Student: The target is a GNAT family acetyltransferase from Streptomyces.

Target sequence: MRADADLPRLVWELRTREAVVGYLEALDGDSVWVCHIGVDPQYRGRGYATRLLQAVLAFRADAPIGLAAAPFPSWREPGLTHDGLRAWYVRHGFHPEPRREDPYRMIRLPASC

Starting nanobody: QVQLVESGGGLVQAEGSLRLSCLVSGDISGFYTMGWYRQAPGKQREFVARILDPLLLIYADSVRGRFTISKDNSKKTLYLQMGSLQPEDTAVYYCRLDAGRVYWGQGTQVTVSS

Predicted structure:
Amino acid sequence: MRADADLPRLVWELRTREAVVGYLEALDGDSVWVCHIGVDPQYRGRGYATRLLQAVLAFRADAPIGLAAAPFPSWREPGLTHDGLRAWYVRHGFHPEPRREDPYRMIRLPASC
Amino acid sequence: QVQLVESGGGLVQAEGSLRLSCLVSGDISGFYTMGWYRQAPGKQREFVARILDPLLLIYADSVRGRFTISKDNSKKTLYLQMGSLQPEDTAVYYCRLDAGRVYWGQGTQVTVSS
Repeated sequence: MRADADLPRLVWELRTREAVVGYLEALDGDSVWVCHIGVDPQYRGRGYATRLLQAVLAFRADAPIGLAAAPFPSWREPGLTHDGLRAWYVRHGFHPEPRREDPYRMIRLPASC
Repeated sequence: QVQLVESGGGLVQAEGSLRLSCLVSGDISGFYTMGWYRQAPGKQREFVARILDPLLLIYADSVRGRFTISKDNSKKTLYLQMGSLQPEDTAVYYCRLDAGRVYWGQGTQVTVSS
């Protein structure tokens, strides 16, 4: 099944009464890695992805949070381009930290001290 | 001044269900969040679920789809509905409240037999 050393995986769910309309998945360790952000296409344009991102930033305001600024394979239709996603993450305090194997990597460092 | 009292634990067979309750006593003003943690013997306390507001919930992936967190403000009670229980869910379950300070309940034992 799973190795004992796996980091906890947490899922933020955003709901409208009876349905999950968006979610964020992250690995929660010394730093946080956001694996996925998805919003139901019917509910896009309402700020829900921003609300999910802000929630994880607040949850671990004390820690680095990393991700890849690439379209997540959540729903069948593509979202923003790589440039649009990068700009969106920059507005939320992320900056590029590219790696050879992860060229779209970005990180948000803790705000204080 | 805030107290948290858990109840609803017990012994249940695999695939069974339990509902945990956490009664909040004392005065709480302002913004706060509540959640559930658990600790199995010989392991560190681990996150289970948290409710941020009625529309924004957090679950450990290991319980998502099986557990449901909810809160009834009129009864000042946090709930954890646990379904499809497995032996790996055996633990002491703790209620937690964050309101500038952190408050913990005393815990309630859940034992899932195979």

Tutor: Every structure and outcome here is a prediction, and none rests on measurement.

Student: Numbering sequentially along each chain, does binding survive mutating the nanobody's leucine 52 to isoleucine, aspartate 53 to histidine and leucine 55 to phenylalanine?

Tutor: No, it is predicted to weaken greatly. All three lie in CDR2, where Leu52 grazes target Ala55, Asp53 forms a salt bridge with target Arg51, and Leu55 shares a backbone hydrogen bond with target Arg15. The variant has no reliable pose. Losing the negative charge may contribute.

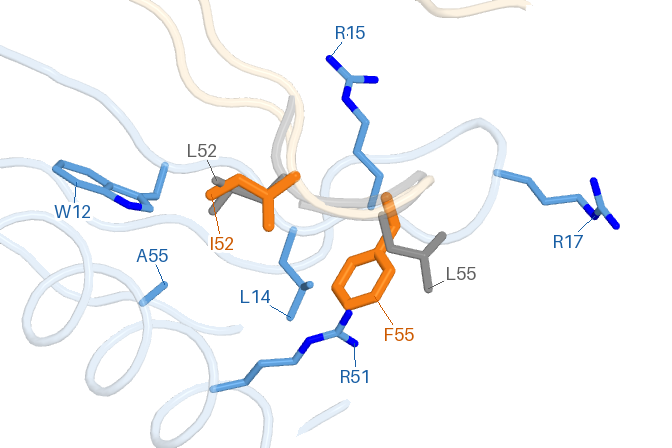
Phe55 and Ile52 overlaid on the earlier pose near target Arg15, Arg51 and Ala55, with old side chains gray, new ones orange and target residues blue. These views use one predicted model apiece and draw its polar contacts as dashes; the text follows the consensus of the predictions, so the two can differ.

Student: Do leucine 55 to valine, leucine 56 to phenylalanine and isoleucine 58 to valine compromise binding relative to the start?

Tutor: Yes, severely, in the prediction. Leu56 originally rests against target Leu14, and Ile58 against target Trp12 and Phe59. Such hydrophobic contacts depend on shape, so resizing the side chains may spoil the fit, but no dependable pose emerges to show how.

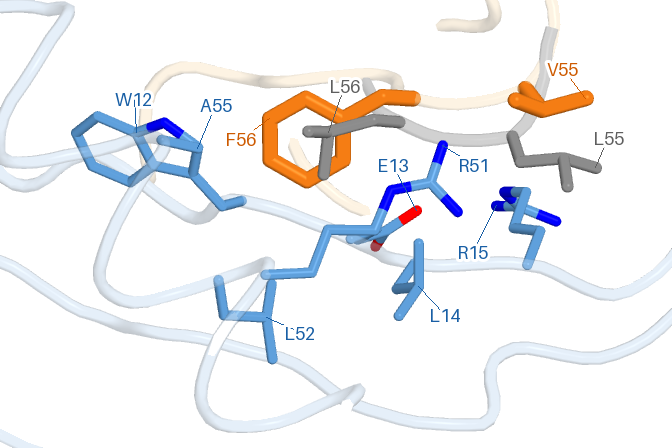
Phe56 and Val55 overlaid on the earlier pose near target Leu14 and Arg15.

Student: Explain what leucine 55 to phenylalanine, leucine 56 to tyrosine and leucine 57 to isoleucine do.

Tutor: They are predicted to impair binding heavily, leaving the pose uncertain. Leu57 normally lies against target Arg15 and bonds to the backbone of target Glu13, so this stretch pairs with a target strand. Two new rings might crowd that pairing.

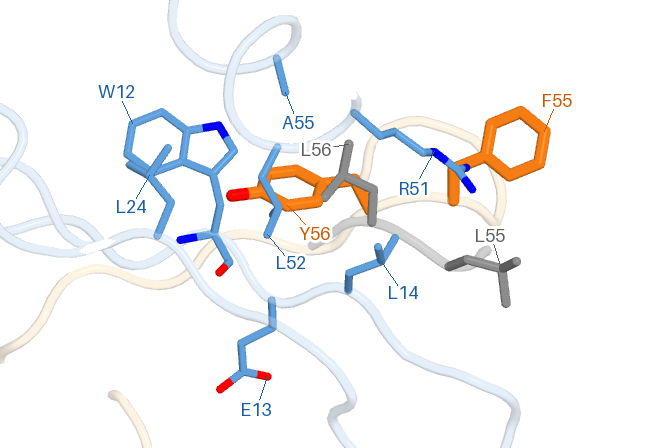
Phe55 and Tyr56 overlaid on the earlier pose near target Leu14 and Leu52.

Student: Predict how leucine 55 to isoleucine, leucine 57 to glutamate and isoleucine 58 to leucine affect complex formation.

Tutor: It is predicted to be strongly disfavoured, with no trustworthy pose. Glu57 puts a negative charge where leucine meets both target Arg15 and Glu13. The latter could repel it, though the other mutations may matter as much.

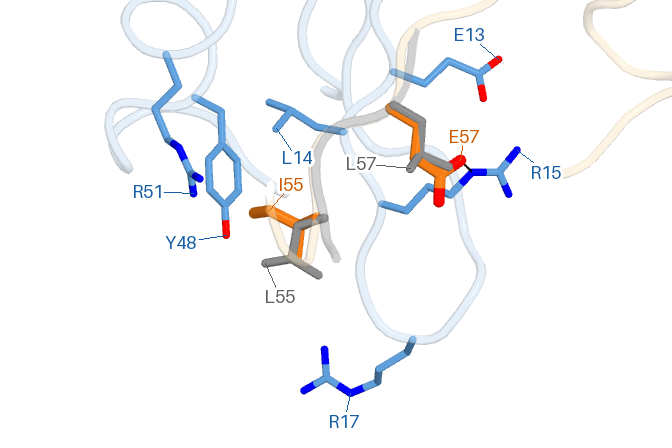
Ile55 and Glu57 with target Glu13, Leu14 and Arg15.

Student: Gain, loss or no change from isoleucine 28 to valine and leucine 57 to isoleucine?

Tutor: A large predicted loss, with the pose unresolved. Ile28, in CDR1, has no lasting target contact, and isoleucine at 57 could still make the backbone bond. The contacts don't explain so large an effect.

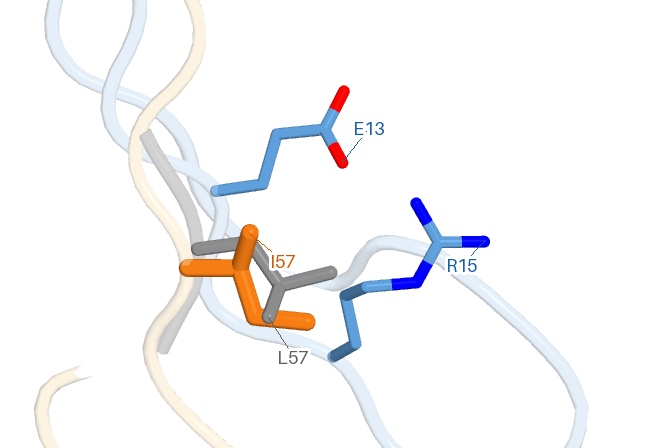
Ile57 with target Glu13 and Arg15.

Student: Does binding survive aspartate 53 to glutamate and tyrosine 59 to valine?

Tutor: Yes, and it is predicted to improve, making this the current lead. Glu53 keeps the salt bridge to target Arg51. Val59 keeps the backbone bond to target Val11, although both it and framework Arg64 stop packing against target Glu13. Glutamate's longer reach or valine's preference for strands might help, but the round doesn't separate them.

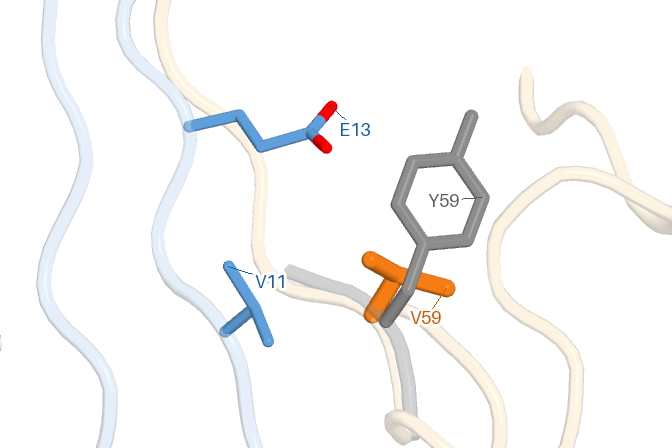
Tyrosine 59 to valine, with target Val11 and Glu13.

Student: Do leucine 55 to glutamine, leucine 56 to alanine and isoleucine 58 to phenylalanine compromise the current lead?

Tutor: Yes, predicted binding drops sharply and no credible pose remains. Leu55 in the lead also packs against target Arg15. Alanine probably covers target Leu14 poorly, while phenylalanine may be too bulky beside target Trp12 and Phe59.

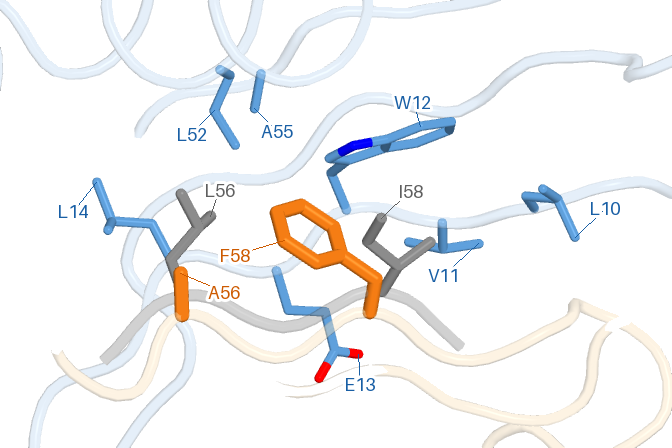
Phe58 and Ala56 overlaid on the earlier pose near target Trp12 and Leu14.

Student: Explain the effect of leucine 55 to aspartate, leucine 56 to glycine and leucine 57 to tyrosine.

Tutor: They greatly impair predicted binding, and the pose is unclear. These leucines meet target Glu13, Leu14 and Arg15. Glycine removes the side chain that covers Leu14 and loosens the backbone, which could undermine the pairing whatever its neighbours do.

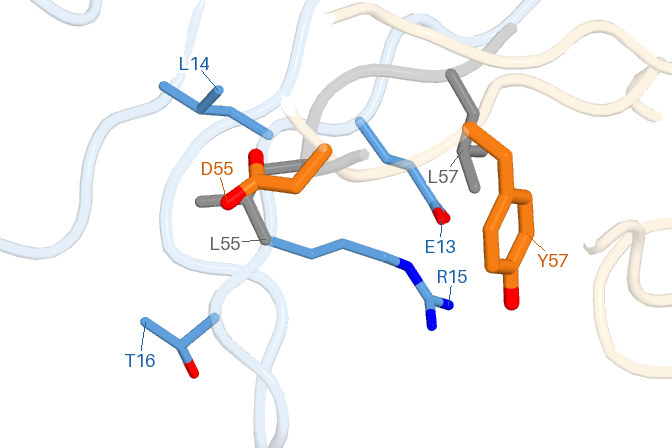
Asp55 and Tyr57 overlaid on the earlier pose near target Glu13 and Arg15.

Student: What do you predict for complex formation with leucine 55 to phenylalanine and isoleucine 58 to leucine?

Tutor: It should be strongly disfavoured. Phe55 keeps the backbone bond to target Arg15 but loses the packing. Leu58 touches target Leu10 and Val11 as well as Trp12 and Phe59, while nanobody Arg50 loses its contact with target Phe59. Touching more residues need not mean fitting better.

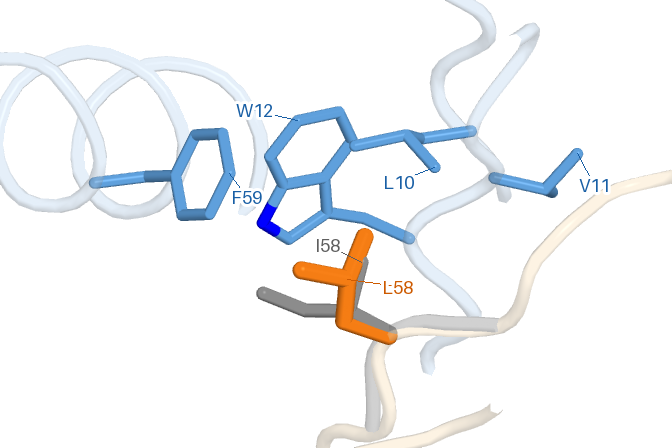
Isoleucine 58 to leucine, with target Leu10, Val11, Trp12 and Phe59.

Student: Gain, loss or no change from serine 29 to proline, isoleucine 58 to valine and valine 59 to tyrosine?

Tutor: A predicted loss. Position 29 in CDR1 makes no stable contact either way. Val58 holds target Trp12 but loses Phe59, which may cost something. Tyr59 regains its packing on target Glu13, and framework Asp61 no longer sits near the like-charged target Glu25, yet neither change rescues the design.

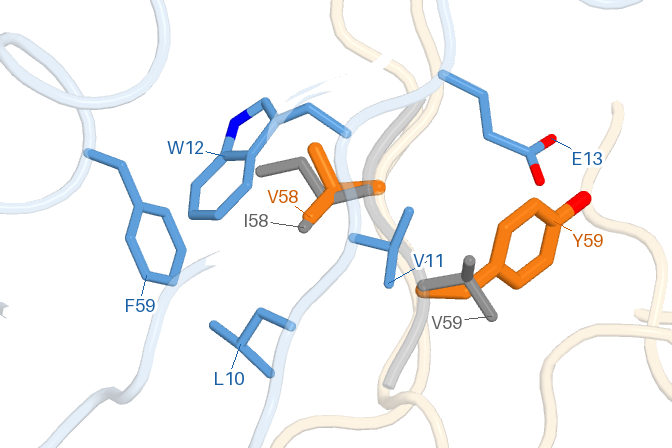
Tyr59 and Val58 with target Val11, Trp12, Glu13 and Phe59.

Student: Does binding survive arginine 50 to lysine, leucine 55 to isoleucine and leucine 57 to glutamate?

Tutor: No, it is expected to weaken drastically, with no convincing pose. Arg50, in CDR2, normally leans on target Phe59. Ile55 and Glu57 also appear together in round four, which casts suspicion on that pair without singling out either.

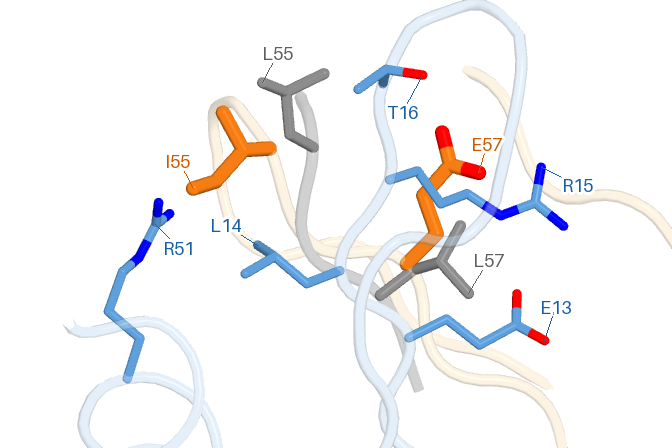
Ile55 and Glu57 overlaid on the earlier pose near target Glu13 and Arg15.

Student: Do leucine 56 to tyrosine and valine 59 to glutamate compromise the current lead?

Tutor: Yes, badly, by prediction, and the pose becomes unreliable. Tyrosine may not fit where leucine meets target Leu14. Glutamate could keep valine's backbone bond to target Val11, but it favours strands less and might be repelled by target Glu13.

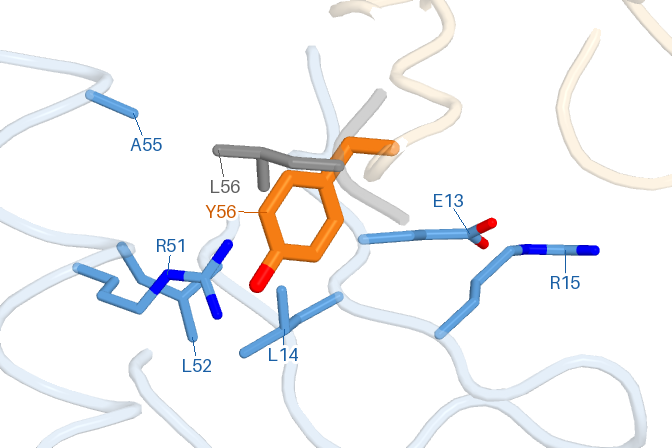
Tyr56 overlaid on the earlier pose near target Leu14, Leu52 and Ala55.

Student: Explain what arginine 50 to phenylalanine and isoleucine 58 to valine do.

Tutor: They enhance predicted binding, and this becomes the current lead. Phe50 gives up arginine's contact with target Phe59 and forms no lasting replacement. However, Val58 touches target Leu10 alongside Trp12 and Phe59, and Leu56 now reaches target Ala55. The hydrophobic face may be settling differently. Val58 also appears in poorer designs, so its value may depend on its neighbours.

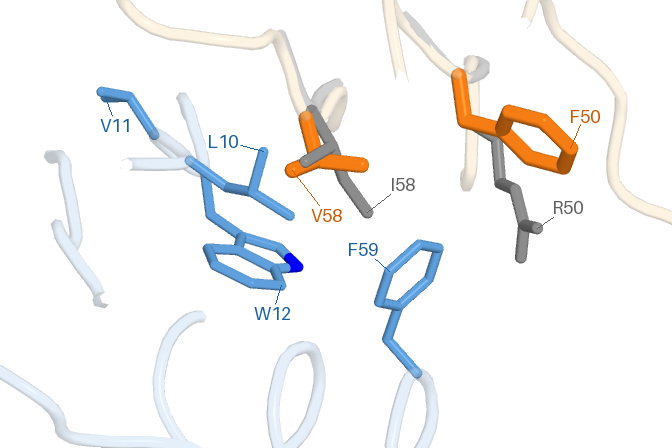
Val58 and Phe50 with target Leu10, Trp12 and Phe59.

Student: Predict the effect on complex formation of leucine 56 to tyrosine and leucine 57 to phenylalanine.

Tutor: It is predicted to be heavily disfavoured, without a settled pose. In the lead, Leu56 fits against target Leu14 and Ala55, and Leu57 against target Glu13 and Arg15. Rigid rings may keep the backbones from approaching closely enough to pair.

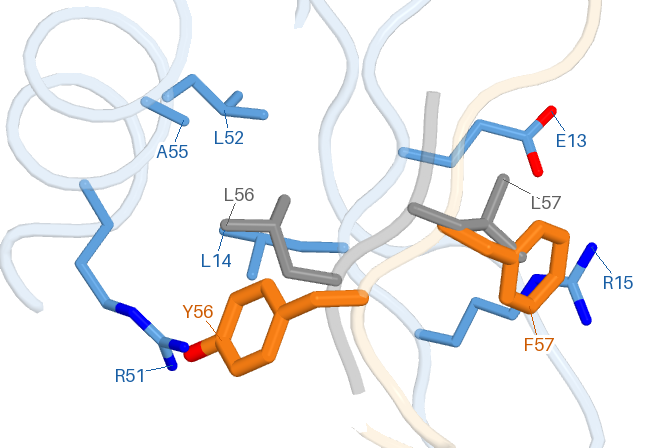
Tyr56 and Phe57 overlaid on the earlier pose near target Glu13, Leu14, Arg15 and Ala55.

Student: Gain, loss or no change from proline 54 to glutamate, leucine 55 to aspartate and valine 58 to isoleucine?

Tutor: A predicted gain, and all three carry forward. Asp55 keeps the backbone bond to target Arg15 and adds a salt bridge to target Arg51. Position 54 still has no persistent contact, and Ile58 keeps valine's partners. Leu56 loses target Ala55, and Asp61 loses target Val11. The new bridge is a plausible cause, though Asp55 fares poorly beside Gly56 and Tyr57 in round eight.

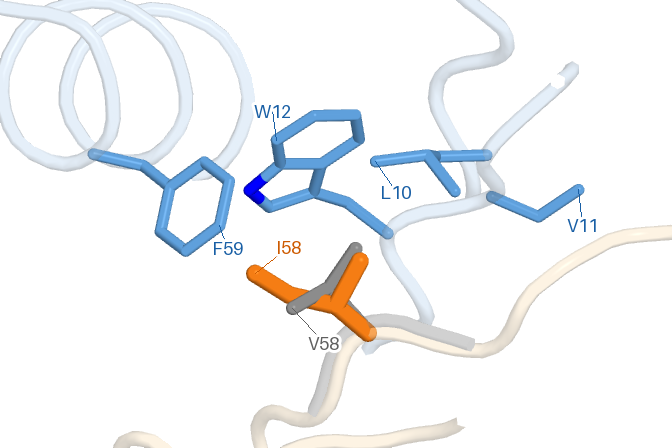
Valine 58 to isoleucine, with target Leu10, Trp12 and Phe59.

Student: Does binding survive glutamate 53 to leucine and leucine 57 to isoleucine?

Tutor: Yes, it is predicted to stay about the same, so the current lead stands. Leu53 only brushes target Arg51, losing the salt bridge, for which Asp55 may compensate. Ile57 keeps its backbone bond to target Glu13 but stops packing on Glu13 and Arg15. Unlike in round five, isoleucine is tolerated here.

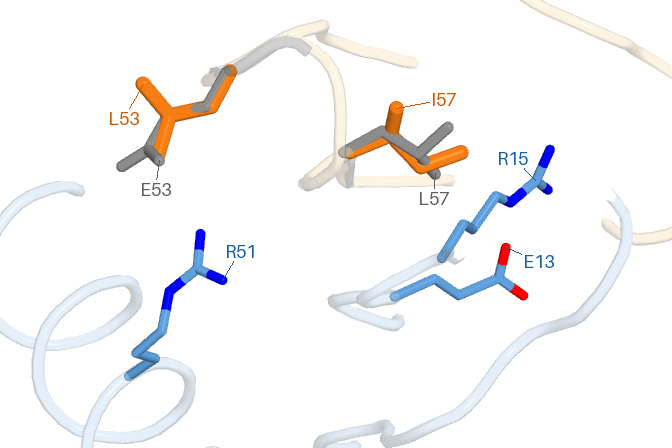
Ile57 and Leu53 with target Glu13, Arg15 and Arg51.

Student: Which design comes out best, and what does this target want?

Tutor: The lead from round fifteen, with a confidently modelled interface and far better predicted binding than the start. It carries Phe50, Glu53, Glu54, Asp55 and Val59.

Final nanobody: QVQLVESGGGLVQAEGSLRLSCLVSGDISGFYTMGWYRQAPGKQREFVAFILEEDLLIVADSVRGRFTISKDNSKKTLYLQMGSLQPEDTAVYYCRLDAGRVYWGQGTQVTVSS

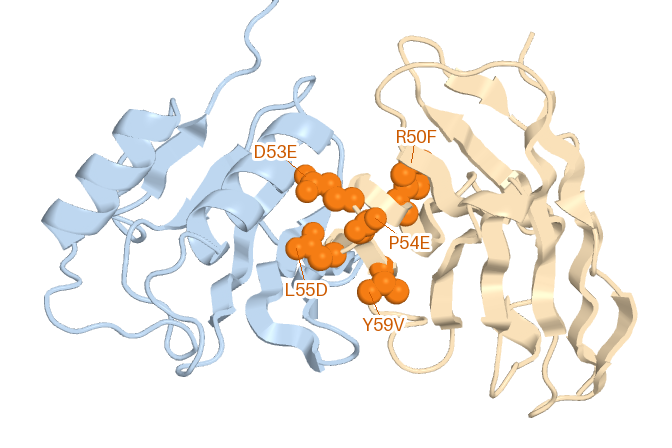
The final complex, with the target pale blue, the nanobody pale orange and side chains that differ from the start as orange spheres.

Tutor: The predictions favour a binder that runs along the target's strand, with backbone bonds from positions 55, 57, 59 and 61 to target Arg15, Glu13, Val11 and Arg9. Beside it, they favour leucine at 56 against target Leu14, and isoleucine or valine at 58 against target Leu10, Trp12 and Phe59, supported by framework Phe47. Leucine or, in some settings, isoleucine suits 57, and valine suits 59.

They also favour an acidic side chain at 53 or 55 facing target Arg51, while the best design keeps Arg64 paired with target Glu13. They argue against replacing Leu56, placing aromatic rings at 55 through 58, or putting glutamate at 57 or 59. Since mutations always come in groups here, those warnings describe patterns rather than isolated effects.